The target here is a DNA-binding transcriptional regulator of the MerR family, from bacteria; the chain shown may be only one domain of it. Proteins of this family typically grip DNA through a winged helix-turn-helix fold, and a surface made for DNA tends to be rich in positive charge. That is the chemical problem for a binder. The site offers tyrosine rings, which reward close packing, set among arginines and lysines, which reward acids and hydrogen-bonding groups. Nearby lie a leucine-bearing helix and a short loop containing glycine, methionine and proline. A good partner has to serve greasy and charged neighbors side by side.

The binder is a nanobody, a single antibody domain that makes contact mostly through three loops, CDR1, CDR2 and CDR3. Both chains are numbered sequentially from their first residue, not by an antibody scheme.

Target sequence: MNMKKFSDLVGLSSYTLRYYEKIGLLKHVQRNSSGHRVYSNRDIDWINFIKRLKDTGMPLEEIQKYASLRDIGAQTRADRQALLEKHREKLKQHIQQQVEHLDALEVKIDLYKSGKVS

Starting nanobody: QVQLQESGGGLVQAGGSLRLSCAASGGISSIFMMAWFRQAPGKAREFAAGIFTADSSTDYEDSVKGRFTISRDNAKNTMYLQMNSLKPEDTAVYYCAALVARYYGGKLYLVEGTYWGKGTQVTVSS

The two are predicted to dock like this:
């Protein structure tokens, strides 16, 4: 599929897709005989995965490392898994911290409800 | 915070030329790509041309390829769009855009957002 259709399907602008290609997050983008970019269904799955890594707060350097390892092939599966497991632990720590902040806020709100706020 | 200032828009006859400029200031070290977008009346804003800050490589939308040339003066942090062989369908507001990385906790993060200029009108009369 062409870039316009791909952009619509993955919900990213053509500007963002060109940027992803340049920084190594989209590798080996195919071109037709006219020189236009051609994308596959495998590219859709890959972009959706990258969006999840971004949305869960993975640093760009680590996303780029994952992409480079994936490009090497199956022999890097263990390294890719380890990278994701490390990210999972950081994400769990962040979630726990936010739960603690929410608990502290609820205590403050309860003080207002009971009229004990000065 | 990145600030973008466009200039060089105007009225021109079909077949004519214009040169647009976009000066970048603020957090310019975090800019990875600068680009020109355009928005014709009643249409969505669309990519026209882009230039990568690291190596000055360029990318163009097919409808402008061969007629538009994007360039950058690294010393001035200014991007240019030379528009030749202009057609009435090139009439649009042209926006400068900068794609930046977010810097947090000593690390760079992928950012989907862009900084935009206010735009400059280009009108091509037949």
């Amino acid at each position: 599929m062409n870039m316009k259709k791909f952009s619509d399907l993955v919900g990213l602008s053509s500007y963002t897709l060109r940027y992803y290609e340049k920084i190594g997050l989209l590798k080996h983008v195919q071109r037709n005989s006219s020189g236009h970019r051609v994308y596959s269904n495998r590219d859709i799955d890959w972009i959706n995965f990258i969006k999840r890594l971004k949305d869960t707060g993975m640093p760009l350097e680590e996303i780029q490392k994952y992409a480079s390892l994936r490009d090497i092939g199956a022999q890097t599966r263990a390294d890719r898994q380890a990278l994701l497991e490390k990210h999972r632990e950081k994400l769990k720590q962040h979630i726990q911290q936010q739960v603690e902040h929410l608990d502290a806020l609820e205590v403050k709100i309860d003080l207002y409800k009971s009229g004990k706020v000065s | 915070q990145v600030q973008l200032q466009e200039s060089g828009g105007g009225l021109v006859q079909a077949g004519g030329s214009l040169r647009l400029s976009c000066a970048a200031s603020g957090g310019i070290s975090s800019i990875f790509m600068m680009a020109w977008f355009r928005q014709a009346p009643g249409k969505a804003r669309e990519f026209a041309a882009g230039i990568f800050t690291a190596d000055s490589s360029t990318d163009y939308e097919d409808s402008v390829k061969g007629r538009f040339t994007i360039s950058r003066d690294n010393a001035k942090n200014t991007m240019y769009l030379q528009m030749n062989s202009l057609k009435p369908e090139d009439t649009a507001v042209y926006y400068c855009a900068a794609l930046v990385a977010r810097y947090y906790g000593g690390k760079l993060y992928l950012v989907e957002g862009t900084y935009w200029g206010k735009g400059t009108q280009v009108t091509v009369s037949s």

Every pose and every effect on binding described here is a model's prediction, presumably a reasonable guess, and none has been measured. Whether any of these designs binds in reality is unknown. Each round tests one or two replacements against the incumbent, the best design so far. The starting nanobody is the first incumbent, and the model gives it no pose that can be trusted.

### Round 1: S57Q

Ser57 lies in CDR2, and this replacement gives it a longer side chain that is still polar and uncharged. Predicted binding is about level with the incumbent, so the starting design stays. Neither version settles into a reliable modelled pose, so there are no contacts to explain the result. Serine and glutamine are both neutral hydrogen-bonding residues, which may be why little changes.

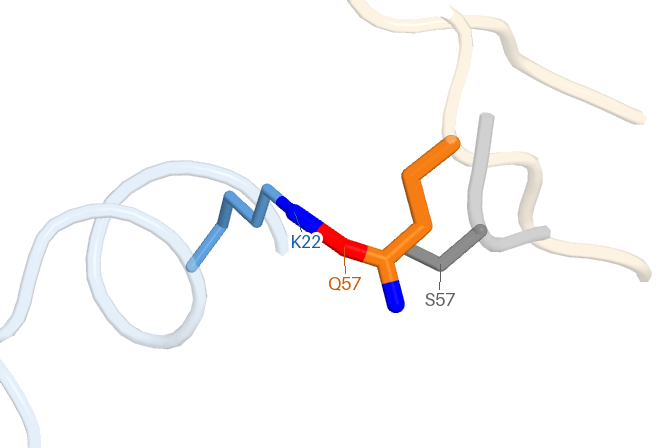
The S57Q replacement, with the old side chain in gray, the new one in orange and target residue Lys22 in blue. In every panel, a dashed line is a polar contact in that particular model; the discussion ignores those that don't recur across predictions.

### Round 2: S57L with K107R

Two replacements arrive together: S57L puts a greasy side chain in CDR2, and K107R exchanges one positive residue for another in CDR3. The pair is predicted to bind more weakly, and the starting design remains the incumbent. The pose is again too uncertain to read contacts from. Losing a polar group at 57 is the larger chemical change, but the test does not separate the two.

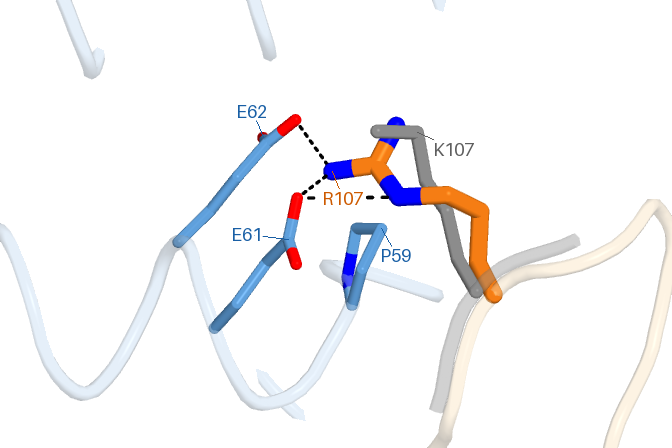
The K107R replacement, with target residues Pro59, Glu61 and Glu62.

### Round 3: F32N

Phe32 sits in CDR1, and F32N trades its aromatic ring for a small polar amide. Computed binding goes down, so the replacement is dropped. With no dependable pose before or after, the model does not show what the ring was touching, and the contacts cannot explain the loss.

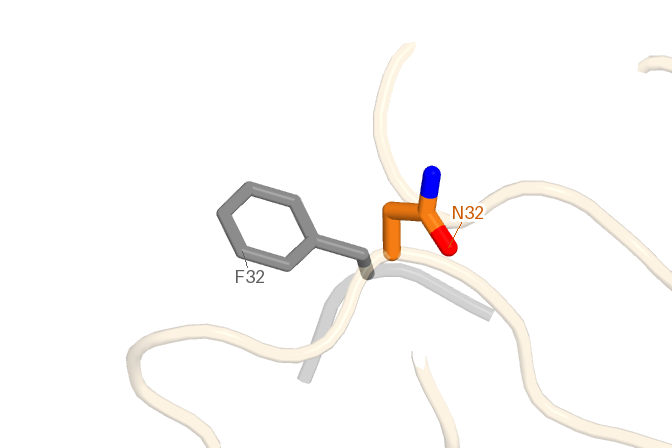
The F32N replacement, with the old binder laid onto the new pose; no target residue is close enough to be drawn.

### Round 4: L108V with E112D

Both replacements are in CDR3 and both are conservative: L108V trims a greasy side chain, and E112D shortens an acid. Together they are predicted to improve binding, and the double variant becomes the incumbent. A readable pose now appears. Val108 packs against the target's Leu60 and pairs with it backbone to backbone, while Asp112 forms a salt bridge with the target's Lys54. Greasy against greasy and acid against base both suit this patch, though the credit belongs to the pair.

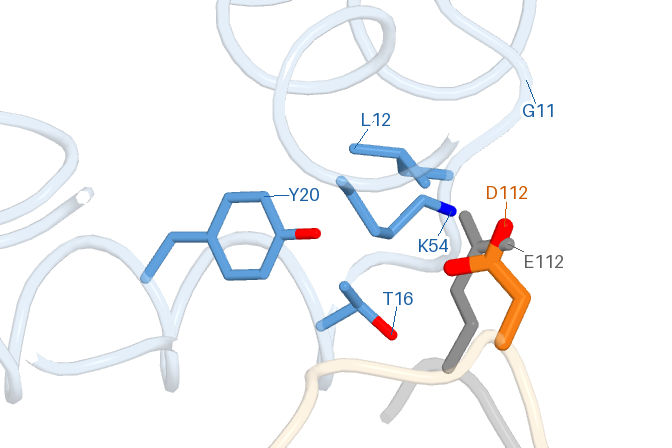
The E112D replacement, with target residues Gly11, Leu12, Thr16, Tyr20 and Lys54.

### Round 5: D59F with K107R

D59F replaces a CDR2 acid with a large aromatic ring, and K107R returns in CDR3. The pair is predicted to bind far worse, and the incumbent stands. In the incumbent, Asp59 packs against the target's Arg18 and makes salt bridges with Arg18 and Arg37, while Lys107 lies against Pro59. With both replacements in place, the reliable pose is gone. A bulky, uncharged ring is probably a poor substitute for an acid facing two arginines, but the pair leaves the blame unassigned.

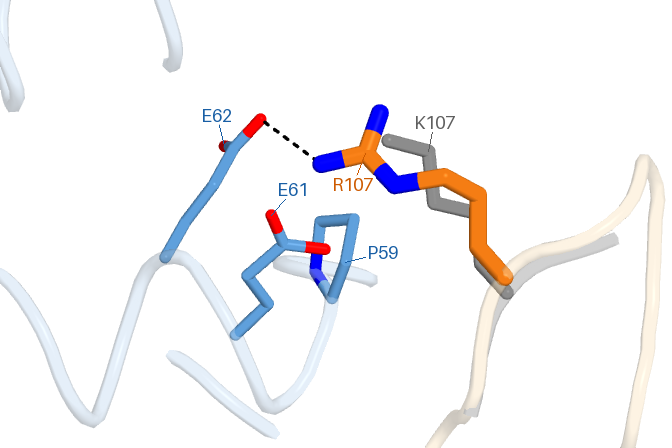
The K107R replacement, with target residues Pro59, Glu61 and Glu62.

### Round 6: M33G

Met33 is in CDR1, and M33G removes its side chain altogether. Predicted binding is stronger, and the glycine version becomes the incumbent. Met33 had only slight contact with the target's Tyr15 and Tyr19, so little is given up. In exchange, two CDR2 neighbors engage Tyr15: Ile51 through a backbone hydrogen bond and Phe52 by packing. The likely reason is size, since a smaller residue here leaves room for others to reach the tyrosine.

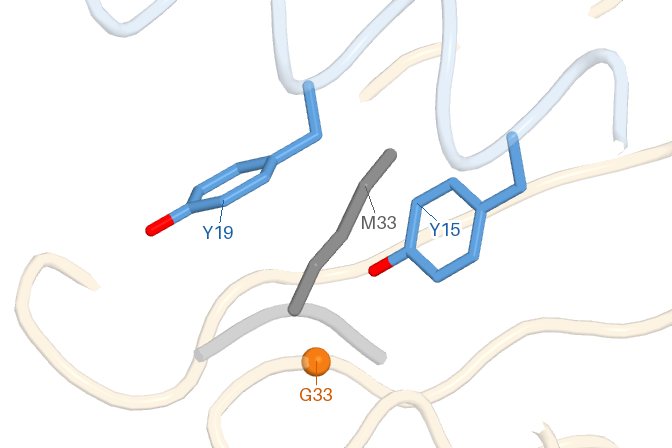
The M33G replacement, with target residues Tyr15 and Tyr19.

### Round 7: T114L

Thr114, late in CDR3, has no steady contact with the target, and T114L makes it larger and greasier. The new version is predicted to bind more tightly and takes over as the incumbent. Leu114 now packs against the target's Ser13 and Tyr15. A hydrophobic side chain laid near a tyrosine ring is a natural match, and this probably accounts for the gain.

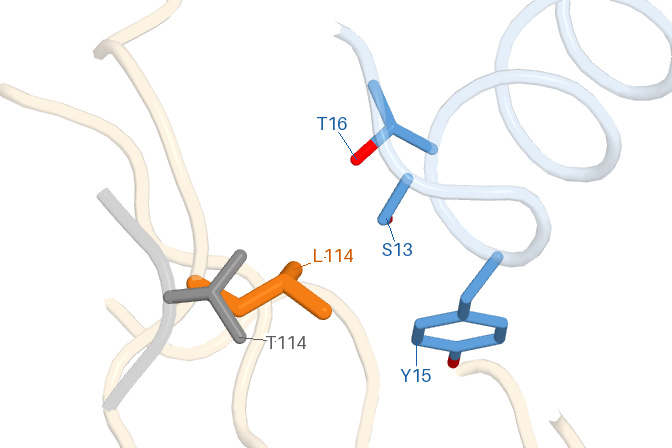
The T114L replacement, with target residues Ser13, Tyr15 and Thr16.

### Round 8: G50E with Y109E

Here two acids go in at once, G50E in CDR2 and Y109E in CDR3. The combination is predicted to impair binding, and the incumbent is kept. Glu50 does what its charge suggests, forming a salt bridge with the target's Arg18 and packing on Arg18 and Tyr15. But Tyr109 had been packed against Gly57, Met58 and Pro59, and Glu109 keeps only faint contact with Lys54 and Leu60. Asp59 also stops packing on Arg18, and Leu110 shifts from Leu60 to Ile63, while Val111 gains a backbone hydrogen bond to Tyr20. The lost aromatic packing may outweigh the new charge pair, though the two replacements are not tested apart.

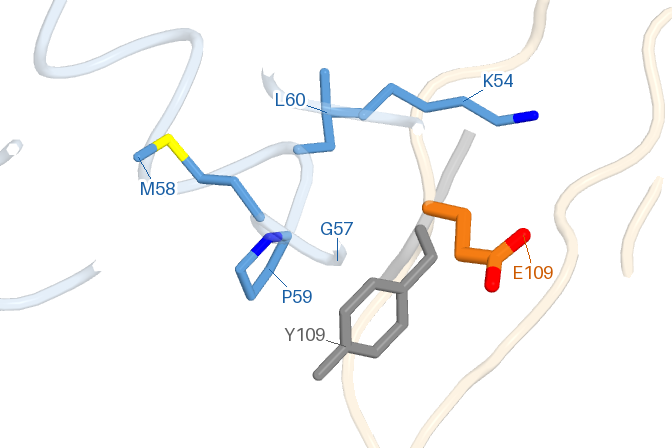
The Y109E replacement, with target residues Lys54, Gly57, Met58, Pro59 and Leu60.

### Round 9: S57E

S57E puts an acid at the CDR2 position where Ser57 hydrogen-bonds to the target's Lys22. Computed binding holds steady, and the incumbent is unchanged. Glu57 forms a salt bridge with the same lysine, so one polar contact takes the place of another. That exchange may be why the added charge brings no predicted benefit.

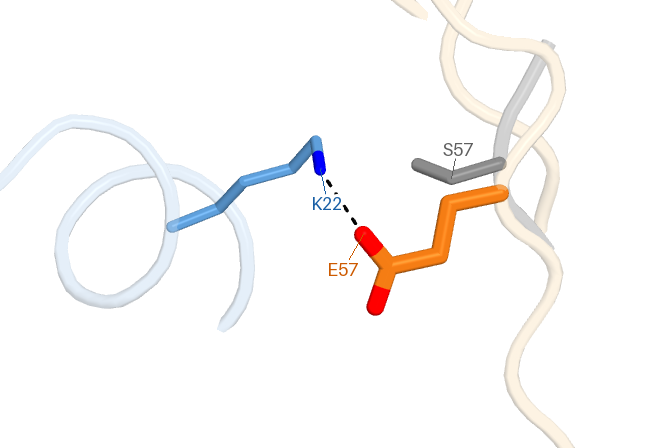
The S57E replacement, with target residue Lys22.

### Round 10: F32R

F32R swaps the CDR1 phenylalanine for a long, positively charged arginine. It is predicted to bind about as well as the incumbent, which stays in place. Phe32 packs on the target's Tyr19, and so does Arg32. Arginine's long side chain can lie against an aromatic ring much as another ring does, a plausible reason for the tie.

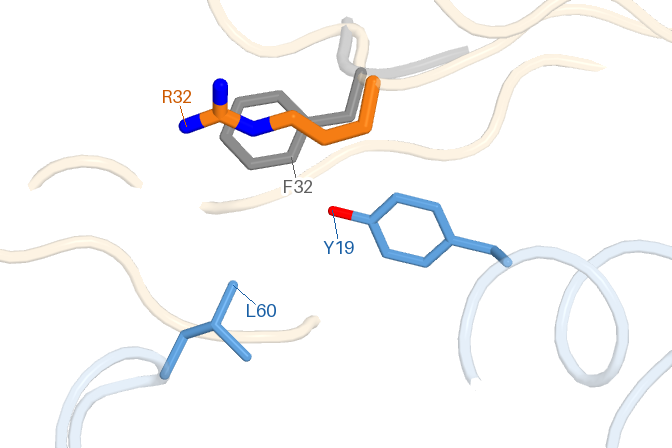
The F32R replacement, with target residues Tyr19 and Leu60.

### Round 11: G33S with S56D

G33S adds a small hydroxyl-bearing side chain in CDR1, and S56D adds an acid in CDR2. Predicted binding is weaker, so neither is carried forward. Ser33 gains a hydrogen bond to the target's Tyr15 and packs on it, yet three other binder residues let go of that tyrosine: Ile51 loses its backbone hydrogen bond, and Phe52 and Leu99 lose their packing. Position 56 has no steady target contact in either form. Even a small side chain at 33 may crowd out better partners, although S56D was changed too.

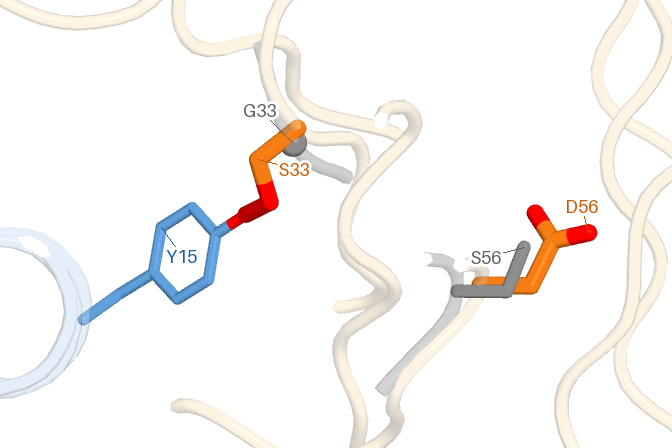
The G33S and S56D replacements, with target residue Tyr15.

### Round 12: G33F

G33F places a full aromatic ring at the same CDR1 position. The variant is predicted to bind far worse, and the incumbent remains. Gly33 only skims the target's Tyr15, while the phenylalanine version has no trustworthy pose at all. Phenylalanine and tyrosine often pair well, so the probable problem is bulk where space is short.

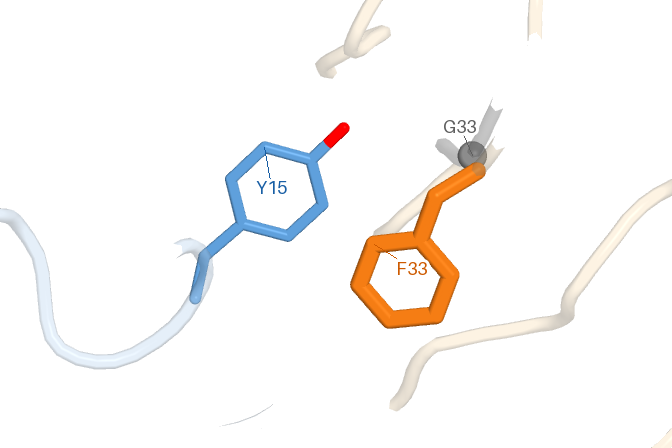
The G33F replacement, with target residue Tyr15.

### Round 13: G33S with V108T

G33S returns, now beside V108T, which makes a CDR3 residue more polar at nearly the same size. Computed binding goes down, and the incumbent is retained. Thr108 keeps both its packing and its backbone pairing with the target's Leu60, and adds hydrogen bonds to the target's Glu61. Ser33 again bonds to and packs on Tyr15, but Ile51 loses its backbone hydrogen bond there and Leu114 leaves Ser13. The gains at 108 evidently do not make up the difference, and the loss around Tyr15 is a likely cause, if not an isolated one.

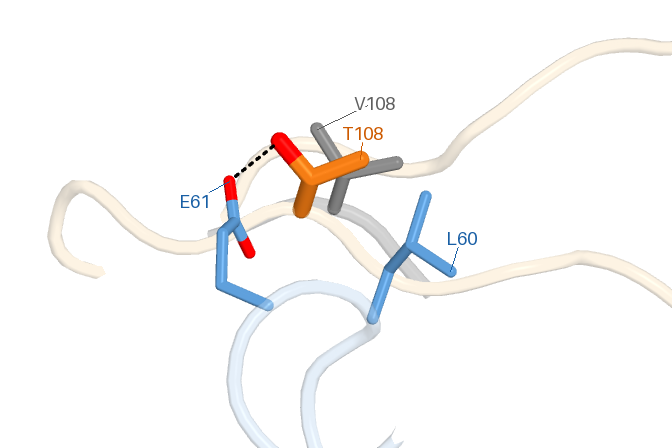
The V108T replacement, with target residues Leu60 and Glu61.

### Round 14: F32N with V100T

F32N, seen earlier in the starting design, is tried again alongside V100T, a change to a more polar residue in CDR3. This time the pair is predicted to bind better and becomes the incumbent. Asn32 still packs on the target's Tyr19, as Phe32 did, and adds a hydrogen bond to it. Position 100 has no steady target contact before or after. The new polar contact is a reasonable explanation, but the two replacements share the credit. The same asparagine fared worse in the starting design, so its value seems to depend on its surroundings.

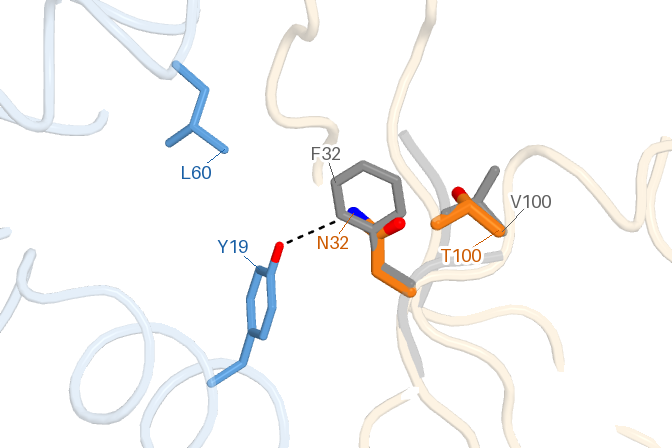
The F32N and V100T replacements, with target residues Tyr19 and Leu60.

### Round 15: D59Q

D59Q removes the charge from the CDR2 acid while keeping a polar side chain of modest size. Predicted binding is essentially unchanged, and the incumbent stays. On contacts alone this is surprising: Asp59 packs on the target's Arg18 and forms a salt bridge with it, whereas Gln59 only grazes Tyr15 and Arg18, and Ser57 loses its hydrogen bond to Lys22. The contacts do not explain why the prediction holds up.

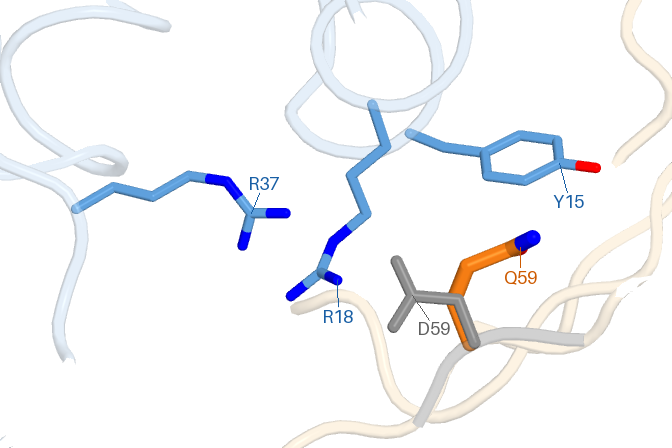
The D59Q replacement, with target residues Tyr15, Arg18 and Arg37.

### Round 16: K107R

K107R now stands alone in CDR3, keeping the positive charge on a different side chain. It is predicted to bind on a par with the incumbent, which is not replaced. Arg107 still packs on the target's Pro59 and adds salt bridges with the target's Glu61 and Glu62. These extra charge pairs bring no predicted gain, perhaps because they lie on a solvent-exposed edge where such pairs are often worth little.

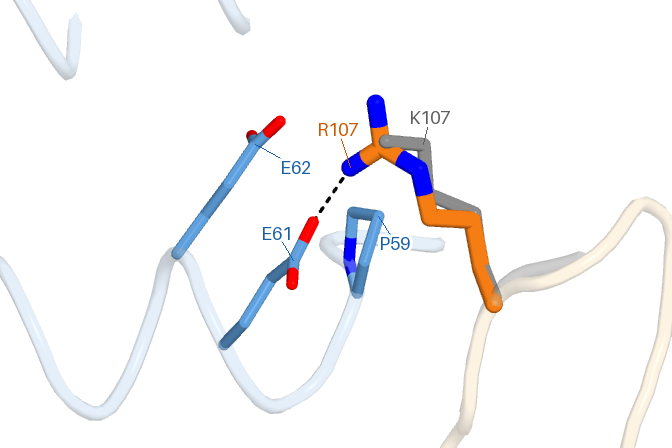
The K107R replacement, with target residues Pro59, Glu61 and Glu62.

### Round 17: N32R with K107R

N32R puts arginine back at the CDR1 position, together with K107R. The double variant is predicted to bind no better and no worse, so the incumbent keeps its place. Arg32 packs on the target's Tyr19 but gives up the hydrogen bond that Asn32 made. Arg107 again reaches Glu61 and Glu62, but also comes near the target's Lys90, a like charge. Small gains and losses may simply cancel.

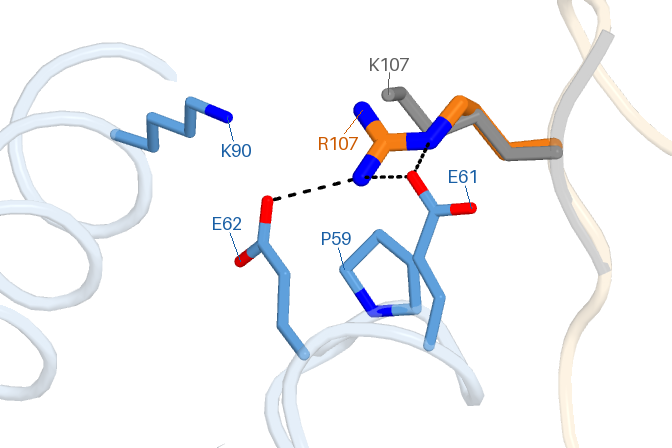
The K107R replacement, with target residues Pro59, Glu61, Glu62 and Lys90.

### The best design and what this target wants

The best design is the incumbent from round 14. It carries M33G, F32N, V100T, L108V, E112D and T114L, and it is predicted to bind far better than the starting nanobody, with a confident modelled interface.

Final nanobody: QVQLQESGGGLVQAGGSLRLSCAASGGISSINGMAWFRQAPGKAREFAAGIFTADSSTDYEDSVKGRFTISRDNAKNTMYLQMNSLKPEDTAVYYCAALTARYYGGKVYLVDGLYWGKGTQVTVSS

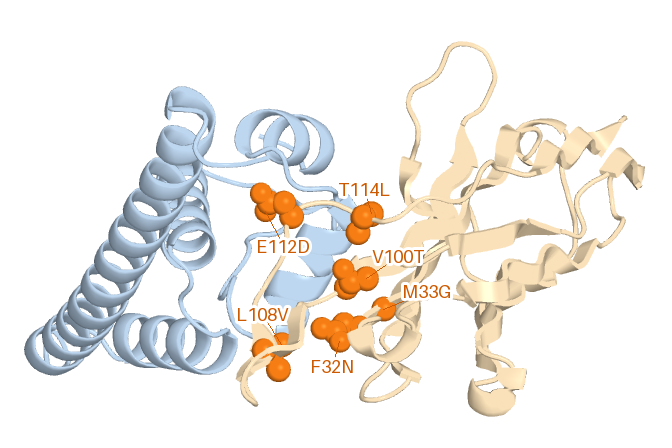
The whole final complex, with the target in pale blue, the binder in pale orange and the side chains that differ from the start as orange spheres.

The predictions favor a binder built around the target's Tyr15. Phe52, Leu99 and Leu114 pack on it, as do Ala35 and the framework residues Phe37 and Phe47, while Met34 and Ile51 reach it with backbone hydrogen bonds. Position 33 should stay as small as possible: glycine is favored over methionine, phenylalanine is strongly disfavored, and serine appears only in pairs that do worse.

Position 32 should lie against Tyr19. Phenylalanine and arginine look equivalent there, and asparagine looks better in the matured design, though only in company with V100T.

Around this core, the basic residues call for acids and polar groups. In the final model, the binder's Asp59 and Glu61 face Arg18, Asp55 and Ser57 hold Lys22, and Asp112 pairs with Lys54, although it also sits near the target's own Asp55. Not every charge pair earns its keep: glutamine at 59 is predicted to do as well as aspartate, and neither glutamate at 57 nor arginine at 107 adds anything. An aromatic ring at 59 is best avoided, with the caution that it was tested only alongside K107R.

On the far side, CDR3 should stay largely hydrophobic. Val108 and Leu110 cover Leu60, and Tyr109 covers the loop of Gly57, Met58 and Pro59. An acid at 109 gives up that packing and looks unwise, though it was tried only together with G50E. The broad lesson is to fill the greasy contacts first, keep position 33 clear, and expect added charge at the edges to bring little by itself.